# Fitting an antibody to a Spo0E-like helical surface

A helical surface that mixes charged and nonpolar side chains poses a chemical problem: a binder must cover the nonpolar patches without stripping water from charges it cannot pair. Here the target is a Spo0E-like sporulation regulatory protein from Bacillaceae, and the binder is an antibody Fv. All structures and binding outcomes are computed predictions, not assay measurements.

Target sequence: MQFKWRGSIELSSIKDLQEKIEALRTKMYKTYENNPNDPQLLAISQSLDKLLNELERSMRNEKKPK

Starting design: VH: EVQLQQSGTVLARPGASVKMSCEASGYTSPDAEMHWVKQRPGQGLEWIGAINLENGGTSYIQKFKGKAKLTAVTSTTSVYMELSSLTNEDSAVYYCTLTDEYSLENYWGQGTLVTVSA VL: EIVLTQSPVTLSVTPGDSVSLSCRASRDVFNFLHWFQQTSHESPRLLIKYARLRDSGIPSRFSGSGSGTDFTLSINSVETEDFGMYFCQQDIGTPSTFGGGTKLEIK

Predicted starting complex, target first:
Amino acid sequence: MQFKWRGSIELSSIKDLQEKIEALRTKMYKTYENNPNDPQLLAISQSLDKLLNELERSMRNEKKPK
Amino acid sequence: EVQLQQSGTVLARPGASVKMSCEASGYTSPDAEMHWVKQRPGQGLEWIGAINLENGGTSYIQKFKGKAKLTAVTSTTSVYMELSSLTNEDSAVYYCTLTDEYSLENYWGQGTLVTVSA
Amino acid sequence: EIVLTQSPVTLSVTPGDSVSLSCRASRDVFNFLHWFQQTSHESPRLLIKYARLRDSGIPSRFSGSGSGTDFTLSINSVETEDFGMYFCQQDIGTPSTFGGGTKLEIK
Repeated sequence: MQFKWRGSIELSSIKDLQEKIEALRTKMYKTYENNPNDPQLLAISQSLDKLLNELERSMRNEKKPK
Repeated sequence: EVQLQQSGTVLARPGASVKMSCEASGYTSPDAEMHWVKQRPGQGLEWIGAINLENGGTSYIQKFKGKAKLTAVTSTTSVYMELSSLTNEDSAVYYCTLTDEYSLENYWGQGTLVTVSA
Repeated sequence: EIVLTQSPVTLSVTPGDSVSLSCRASRDVFNFLHWFQQTSHESPRLLIKYARLRDSGIPSRFSGSGSGTDFTLSINSVETEDFGMYFCQQDIGTPSTFGGGTKLEIK
């Protein structure tokens, strides 16, 4: 089953997004060190991808007044 | 507003199986994991397992392997937990919980009471 | 499986006291340690995530500290709504585990 993100959008500052991304990168690394086959690693990676995409959108919106 | 709605109280006999549900309303992230937690009356929290809402992948703590089975319903945010071979030790409140990866908000269902008696 | 040991088991205080609750992990969990509160017969609620970060809407009298294996939840000036159970949880790996809990009760 697949869902697209479509609930209430919480707008995060670029700084907040960067902090979440760094925290999730650290969790991925530490979870991998604990067990390279940990089933949560896929979910962590997917969440990180979504945060990176959100960061890119937020940075683009600040730099391109429309 | 995200809410986790759990199914109602279950009265069951020893040896039977019970299946309970948890549905997330207002939450739509496909990469979330739904976690399940047991709490016996007056006691602490026990982590049972988790299911990935995107791919249905499951994990369980050793104590609950073979006891609990988690499944997810495609095209919905509904998750089920089945407990088999019930004994008095299975009498407890069972919670579902999840964390939104963007907001880092944590949500808990209201709990499902399971009572196992002869 | 990572064991979390909480102490004390019970802590009896009067409103206005400041308290500290301990959670120790059987091995390094870095900062992937979270604190939950459960008052009355309600579902647990998240207080502190990643050892030190208050969840949204949590009063500032709650704070967390520690990393690795030794963690502390502090409550500065306990209020009457704070009495109840407190649990730590780790999620550095699967399976996740909870501590046994600390009961904060009125004396």

Residues are numbered sequentially along each chain, rather than by an antibody convention. Binder residues are labelled heavy or light, and CDRs H1–H3 and L1–L3 are their binding loops. Each variant is built from and compared with the working design, the best so far. The starting design has no reliably modelled position on the target.

## Heavy leucine 53 to histidine, light phenylalanine 32 to leucine

This pair is predicted to reduce affinity. CDR-H2 gains a polar ring and CDR-L1 loses an aromatic one, but neither design docks convincingly, so contacts cannot explain the decline.

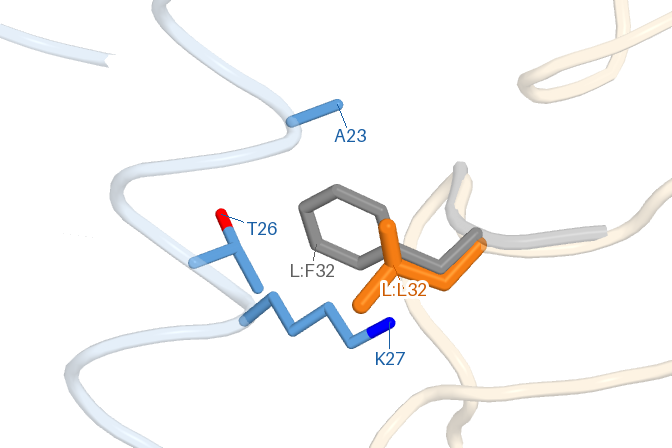
Light phenylalanine 32 to leucine near target Ala23, Thr26 and Lys27, with the old binder laid onto the new pose, the old side chain gray, the new orange and the target blue. Only one of the repeated predictions is pictured each time, with dashes for its possible hydrogen bonds; the discussion ignores those that don't recur across predictions.

## Heavy threonine 28 to aspartate, heavy serine 29 to glutamate

This variant should bind less avidly than the working design. Two acids in CDR-H1 might seem suited to a lysine-rich target, yet no dependable binding arrangement emerges.

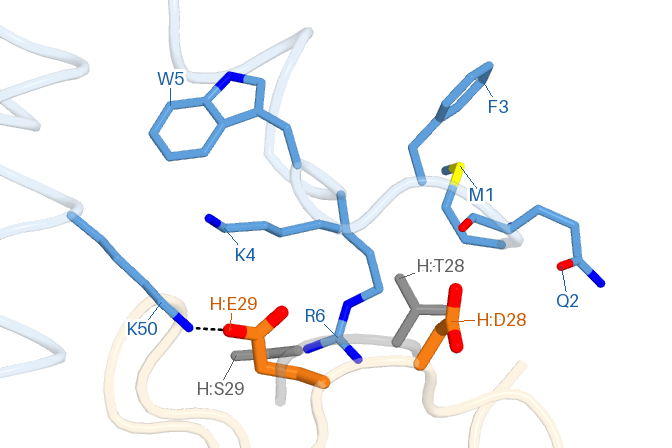
Heavy threonine 28 to aspartate and serine 29 to glutamate, with target Met1 through Arg6 and Lys50.

## Heavy leucine 104 to tyrosine, light glycine 93 to arginine

Under these mutations, predicted affinity goes down. Both add bulk, to CDR-H3 and CDR-L3 respectively, but the placement stays too uncertain to show why. The starting sequence remains the working design.

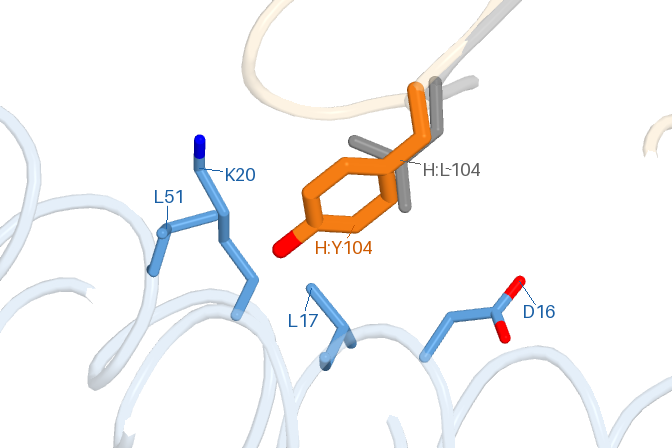
Heavy leucine 104 to tyrosine with target Asp16, Leu17, Lys20 and Leu51, the old binder laid onto the new pose.

## Heavy proline 30 to serine, heavy glutamate 101 to tyrosine

This pair is predicted to enhance affinity, and a credible complex now appears. Heavy Tyr101, in CDR-H3, lies against target Ala43, Ile44 and Ser47, while heavy Ser30, in CDR-H1, only grazes target Lys50. A ring plausibly suits this largely nonpolar patch better than a carboxylate, which is costly to bury. Removing proline may also free the neighbouring backbone, so the credit cannot be divided. Both mutations are carried forward.

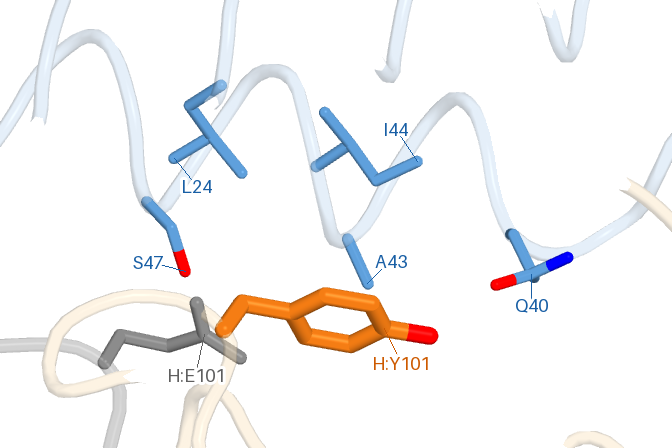
Heavy glutamate 101 to tyrosine, with target Leu24, Gln40, Ala43, Ile44 and Ser47.

## Heavy aspartate 31 to glutamine, heavy tyrosine 101 to isoleucine

This variant should bind far less avidly than the working design. Heavy Asp31 rests against target Ser47 and forms a salt bridge with Lys50, and heavy Tyr101 covers the adjacent patch. With both replaced, the complex is no longer reliably modelled. The longer glutamine or the β-branched isoleucine may fit poorly, but their effects are not separated.

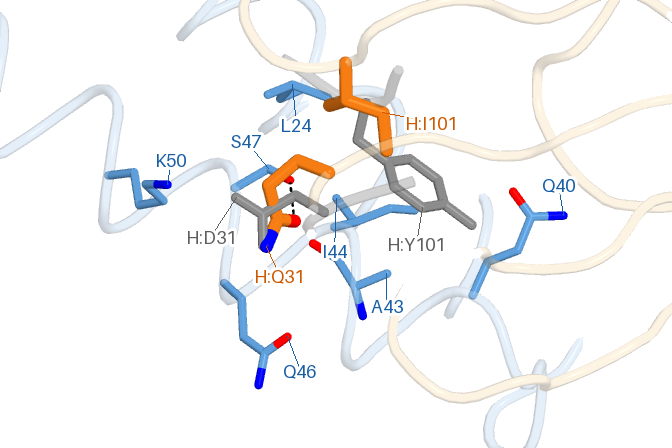
Heavy aspartate 31 to glutamine and tyrosine 101 to isoleucine, with target residues including Ala43, Ile44, Ser47 and Lys50.

## Heavy tyrosine 101 to leucine, heavy tyrosine 102 to valine

Under these mutations, predicted affinity holds roughly steady. Heavy Leu101 still covers target Ala43, Ile44 and Ser47, and heavy Val102 still meets Leu51, although light Phe32 loses touch with target Thr26. Nonpolar coverage therefore seems to matter more here than aromaticity. The working design keeps its tyrosines.

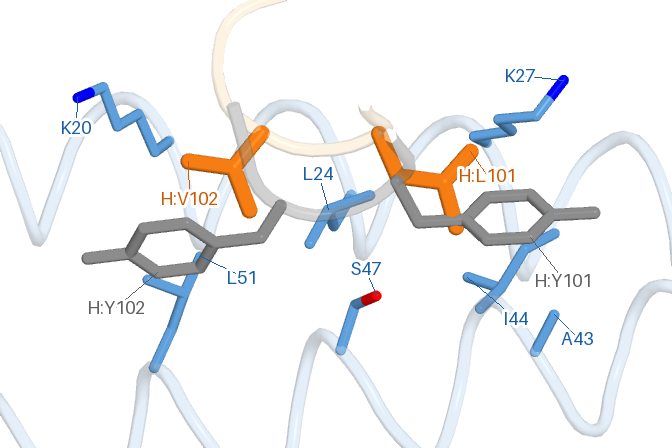
Heavy tyrosine 101 to leucine and tyrosine 102 to valine, with target residues including Ala43, Ile44, Ser47 and Leu51.

## Light phenylalanine 30 to tyrosine, light isoleucine 92 to valine

This pair is predicted to reduce affinity. In the working design, light Phe30 (CDR-L1) leans on target Thr26 and Lys30, while light Ile92 (CDR-L3) touches target Lys30 and hydrogen-bonds through its backbone to Thr31. Adding a hydroxyl and removing a carbon leaves the docking uncertain, which suggests a sensitive fit around this lysine.

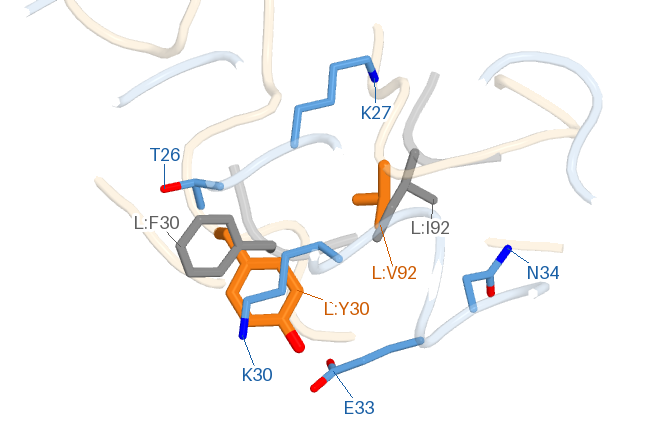
Light phenylalanine 30 to tyrosine and isoleucine 92 to valine, with target Thr26, Lys27, Lys30, Glu33 and Asn34.

## Heavy serine 103 to tyrosine, light phenylalanine 30 to lysine

This variant should bind far less avidly, and it has no dependable placement. The light-chain mutation replaces a ring lying on target Thr26 and Lys30 with a positive charge, so repulsion is a plausible cause. Heavy Ser103 has no persistent target contact, but a tyrosine there could also crowd CDR-H3.

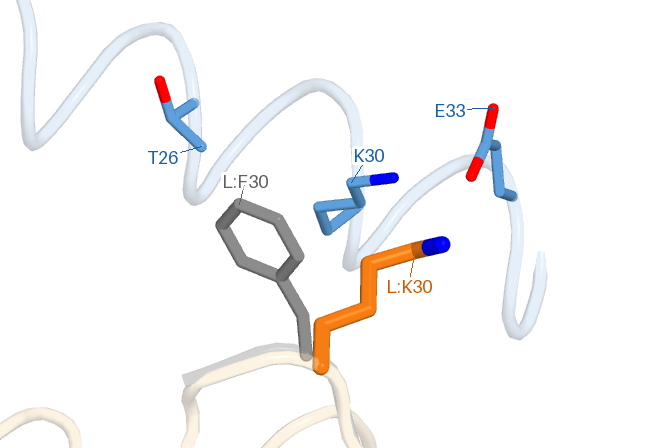
Light phenylalanine 30 to lysine with target Thr26, Lys30 and Glu33, the variant laid onto the earlier design's pose.

## Heavy aspartate 100 to valine, heavy asparagine 106 to threonine

Under these mutations, predicted affinity goes up. Neither CDR-H3 position consistently touches the target before or after, yet heavy Tyr101 now also reaches target Leu24. The effect is probably indirect: the two β-branched residues may shape the loop so that it presents the tyrosine better. Both join the working design.

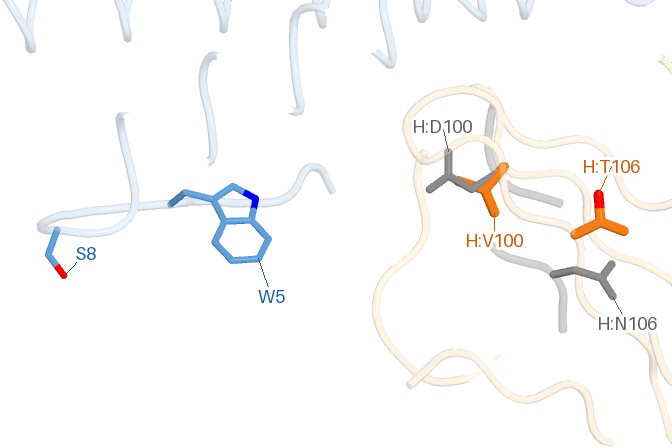
Heavy aspartate 100 to valine and asparagine 106 to threonine, with target Trp5 and Ser8.

## Light phenylalanine 30 to tyrosine, light isoleucine 92 to valine, in the new background

This pair is again predicted to reduce affinity, though the complex now stays defined. Light Val92 keeps the contacts of isoleucine. Light Tyr30 stays on target Lys30 and gains a hydrogen bond to Glu33, but leaves Thr26. An exposed hydrogen bond competes with water and may not repay the lost packing, and the smaller valine may also contribute.

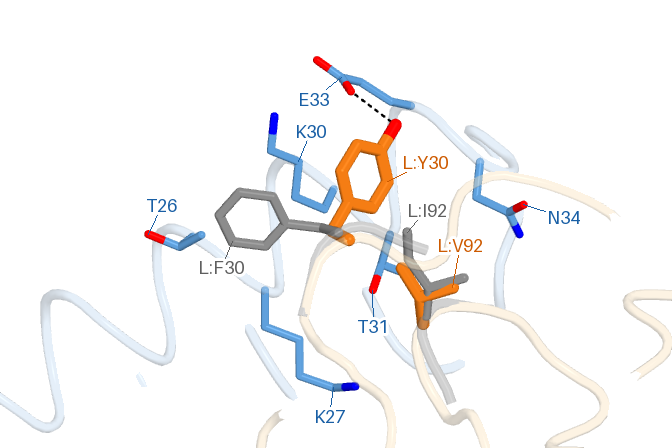
Light phenylalanine 30 to tyrosine and isoleucine 92 to valine, with target residues including Thr26, Lys30, Thr31 and Glu33.

## Heavy aspartate 31 to serine, light phenylalanine 32 to tyrosine

This variant should bind more avidly than the working design. Heavy Ser31 gives up the salt bridge to target Lys50 but hydrogen-bonds to Gln46, Ser47 and the backbone of Ala43. Light Tyr32 leaves target Thr26, stays against Lys27 and Lys30, and adds a hydrogen bond to the Lys27 backbone.

Elsewhere, heavy Tyr102 trades target Lys50 for Lys20 and Glu54, and light Ile92 reaches target Asn34. Hydroxyls paired with the relatively fixed target backbone may explain the gain, though neither mutation is tested alone. Both are adopted.

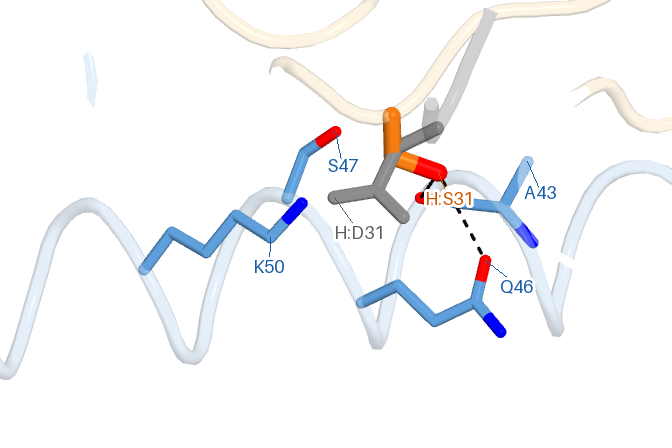
Heavy aspartate 31 to serine, with target Ala43, Gln46, Ser47 and Lys50.

## Heavy tyrosine 101 to phenylalanine, light tyrosine 32 to glycine

Under these mutations, predicted affinity falls sharply, and the docking becomes unreliable. Heavy Phe101 lacks the hydroxyl that bonds to target Gln40, while light Gly32 lacks the entire side chain that covers target Lys27 and Lys30. Since leucine is tolerated at heavy 101 in an earlier background, glycine is the likelier cause, though this remains an inference.

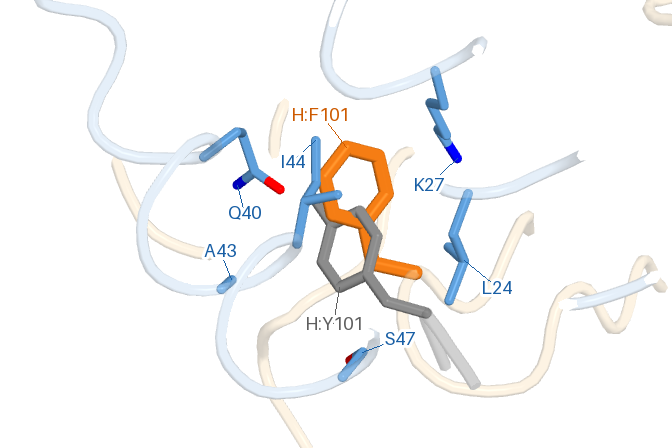
Heavy tyrosine 101 to phenylalanine, with target residues including Leu24, Gln40, Ala43 and Ile44.

## Heavy serine 29 to glutamate, light asparagine 31 to lysine

This pair is predicted to be about affinity-neutral and is not kept. Heavy Ser29 only brushes target Lys50, and glutamate finds no lasting partner. Light position 31 stays clear of the target with either residue. Both new charges probably remain in water.

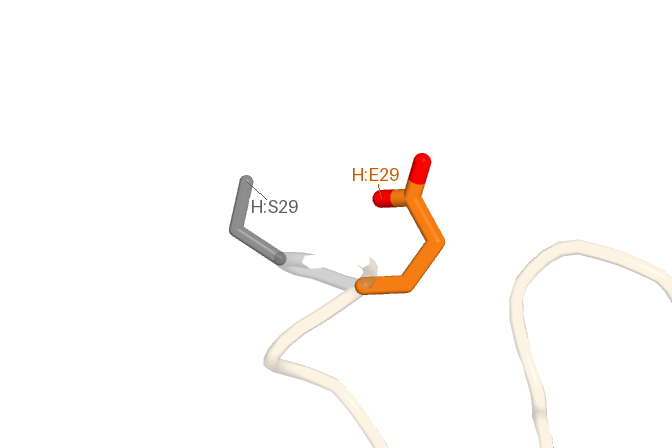
Heavy serine 29 to glutamate, with no target residue close enough to be drawn.

## Heavy serine 31 to aspartate, heavy glycine 57 to leucine

This variant should bind about as avidly as the working design. Heavy Asp31 hydrogen-bonds to target Ser47 but drops the bonds to Ala43 and Gln46, without regaining the salt bridge. Heavy Leu57, in CDR-H2, makes no regular contact. Heavy Tyr102 also leaves target Lys20 and Glu54, and light Asp91 loses a backbone bond to target Gln40. The contacts do not explain why these losses cost so little, and the working design is unchanged.

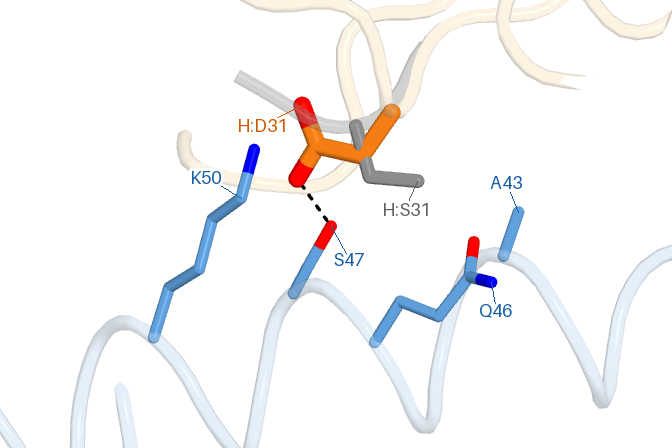
Heavy serine 31 to aspartate, with target Ala43, Gln46, Ser47 and Lys50.

## Heavy glutamate 54 to aspartate, heavy leucine 104 to tryptophan

Under these mutations, predicted affinity goes down. Heavy Asp54, in CDR-H2, preserves the salt bridge to target Lys50, but heavy Trp104 loses leucine's packing against target Ala23 and Leu24. The binder shifts: heavy Glu33 and Asn55 take over hydrogen bonds to target Gln40 and Gln46 from heavy Tyr101 and Ser31. The indole may be too large for this patch, although the shorter acid could also pull the binder out of place.

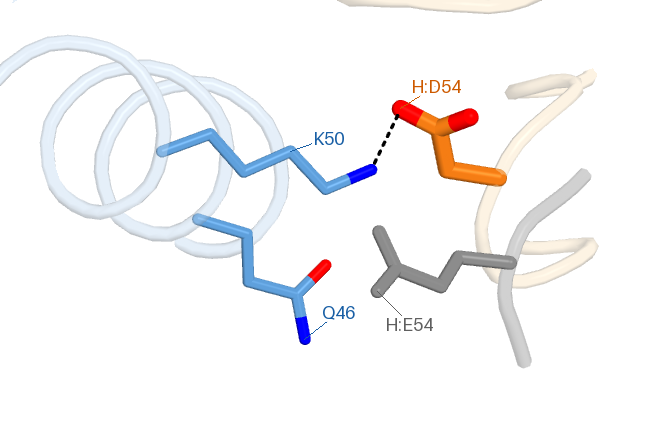
Heavy glutamate 54 to aspartate, with target Gln46 and Lys50.

## Heavy serine 31 to aspartate, heavy glutamate 33 to threonine

This pair is predicted to enhance affinity. The binder shifts, and heavy Thr33 sits against target Gln40, whereas glutamate lay on Ala43. Heavy Asp31 now touches target Ala43, hydrogen-bonds to Ser47 and forms the salt bridge with Lys50, which heavy Glu54 gives up. Heavy Ser29 also bonds to that lysine, and heavy Asn52 engages target Pro39. Heavy Tyr102 and Leu104 lose target Lys20 and Ala23, respectively.

Because the aspartate brings no gain when paired with heavy Leu57, the threonine may be what allows this fit, by removing a long acid from a nonpolar spot. Both mutations are carried forward.

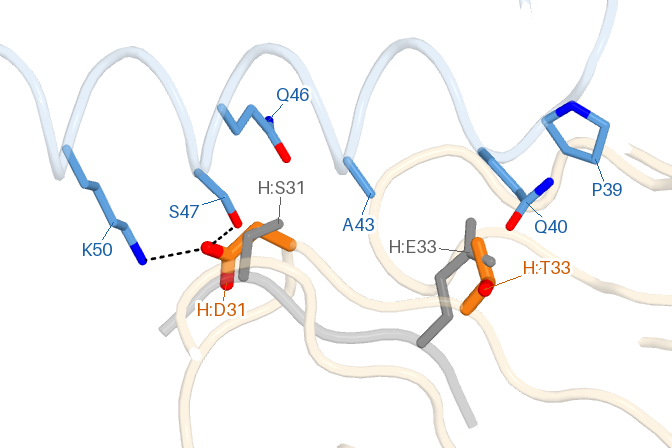
Heavy serine 31 to aspartate and glutamate 33 to threonine, with target Pro39, Gln40, Ala43, Gln46, Ser47 and Lys50.

## Heavy glycine 57 to leucine, heavy serine 103 to aspartate

This variant should bind about as avidly as the working design and is set aside. Heavy Leu57 turns a glancing contact with target Pro39 into packing, while heavy Asp103, like serine, only skims target Lys20. Both positions are probably too peripheral to add much.

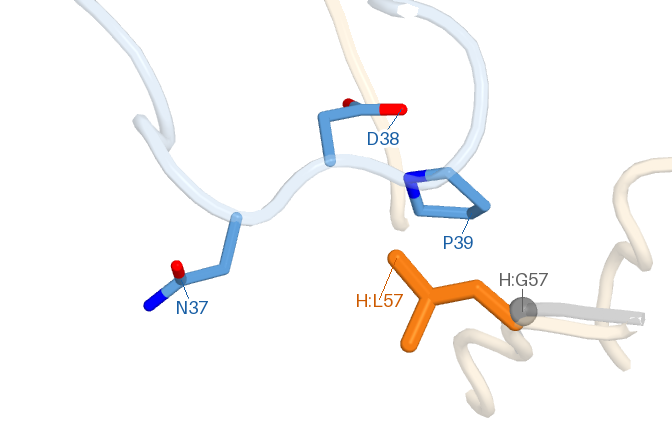
Heavy glycine 57 to leucine, with target Asn37, Asp38 and Pro39.

## Light phenylalanine 30 to aspartate, light tyrosine 32 to leucine

Under these mutations, predicted affinity holds about steady. Light Asp30 leaves target Thr26 but forms a salt bridge with Lys30. Light Leu32 still covers target Lys27 and Lys30, without the hydrogen bond to the backbone. Light Asp91 gains a salt bridge to target Lys27 and light Tyr50 meets Ala23, while heavy Asn55 leaves target Leu42. Charge pairing appears to offset the lost aromatic contacts, and the working design stands.

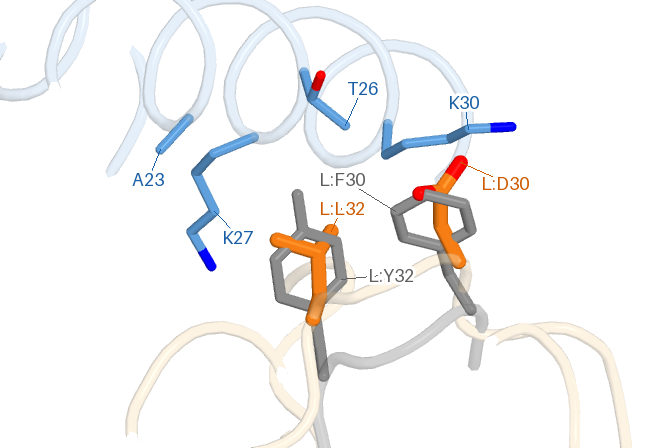
Light phenylalanine 30 to aspartate and tyrosine 32 to leucine, with target Ala23, Thr26, Lys27 and Lys30.

## What the target wants from a binder

The best design is the variant that introduces heavy Thr33 and restores heavy Asp31. It also carries heavy Ser30, Val100, Tyr101 and Thr106, and light Tyr32. It has a confidently modelled interface and is predicted to bind far better than the start.

Final design: VH: EVQLQQSGTVLARPGASVKMSCEASGYTSSDATMHWVKQRPGQGLEWIGAINLENGGTSYIQKFKGKAKLTAVTSTTSVYMELSSLTNEDSAVYYCTLTVYYSLETYWGQGTLVTVSA VL: EIVLTQSPVTLSVTPGDSVSLSCRASRDVFNYLHWFQQTSHESPRLLIKYARLRDSGIPSRFSGSGSGTDFTLSINSVETEDFGMYFCQQDIGTPSTFGGGTKLEIK

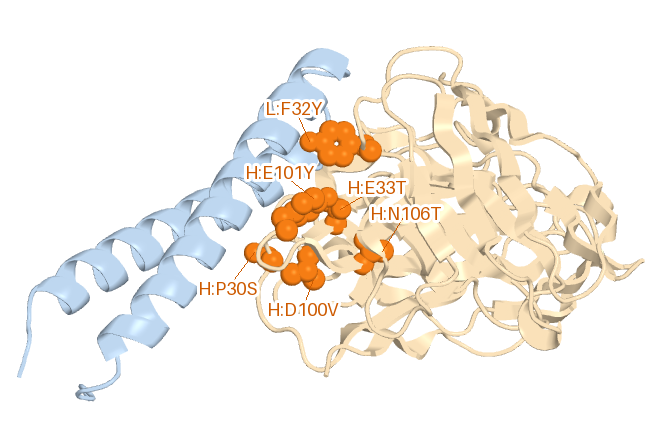
The whole final complex, with the target pale blue, the binder pale orange and side chains that differ from the start as orange spheres.

The predictions favor nonpolar coverage of the target's helices by CDR-H3: tyrosine at heavy 101 over Ala43 and Ile44 with a hydrogen bond to Gln40, tyrosine at heavy 102 over Leu51, and leucine at heavy 104 against Leu24. Leucine and valine are tolerated together at heavy 101 and 102, and heavy Val100 with Thr106 may support the loop.

In CDR-H1, they favor a short polar residue at heavy 31 beside target Ser47, best of all aspartate paired with target Lys50 when heavy 33 is threonine. CDR-H2 covers target Pro39 and Leu42. On the light chain, Phe30 and Tyr32 lie along the hydrocarbon stems of target Lys27 and Lys30, with aspartate and leucine a comparable pair. Light Ile92 and Thr94 add hydrogen bonds from target Thr31 to the loop at Asp38.

With the caution that every mutation is tested in a pair, the predictions argue against lysine at light 30, glycine at light 32, bulky rings at heavy 104, and long acids at heavy 33 and 101. They also disfavor heavy Gln31 with Ile101, and light Tyr30 with Val92.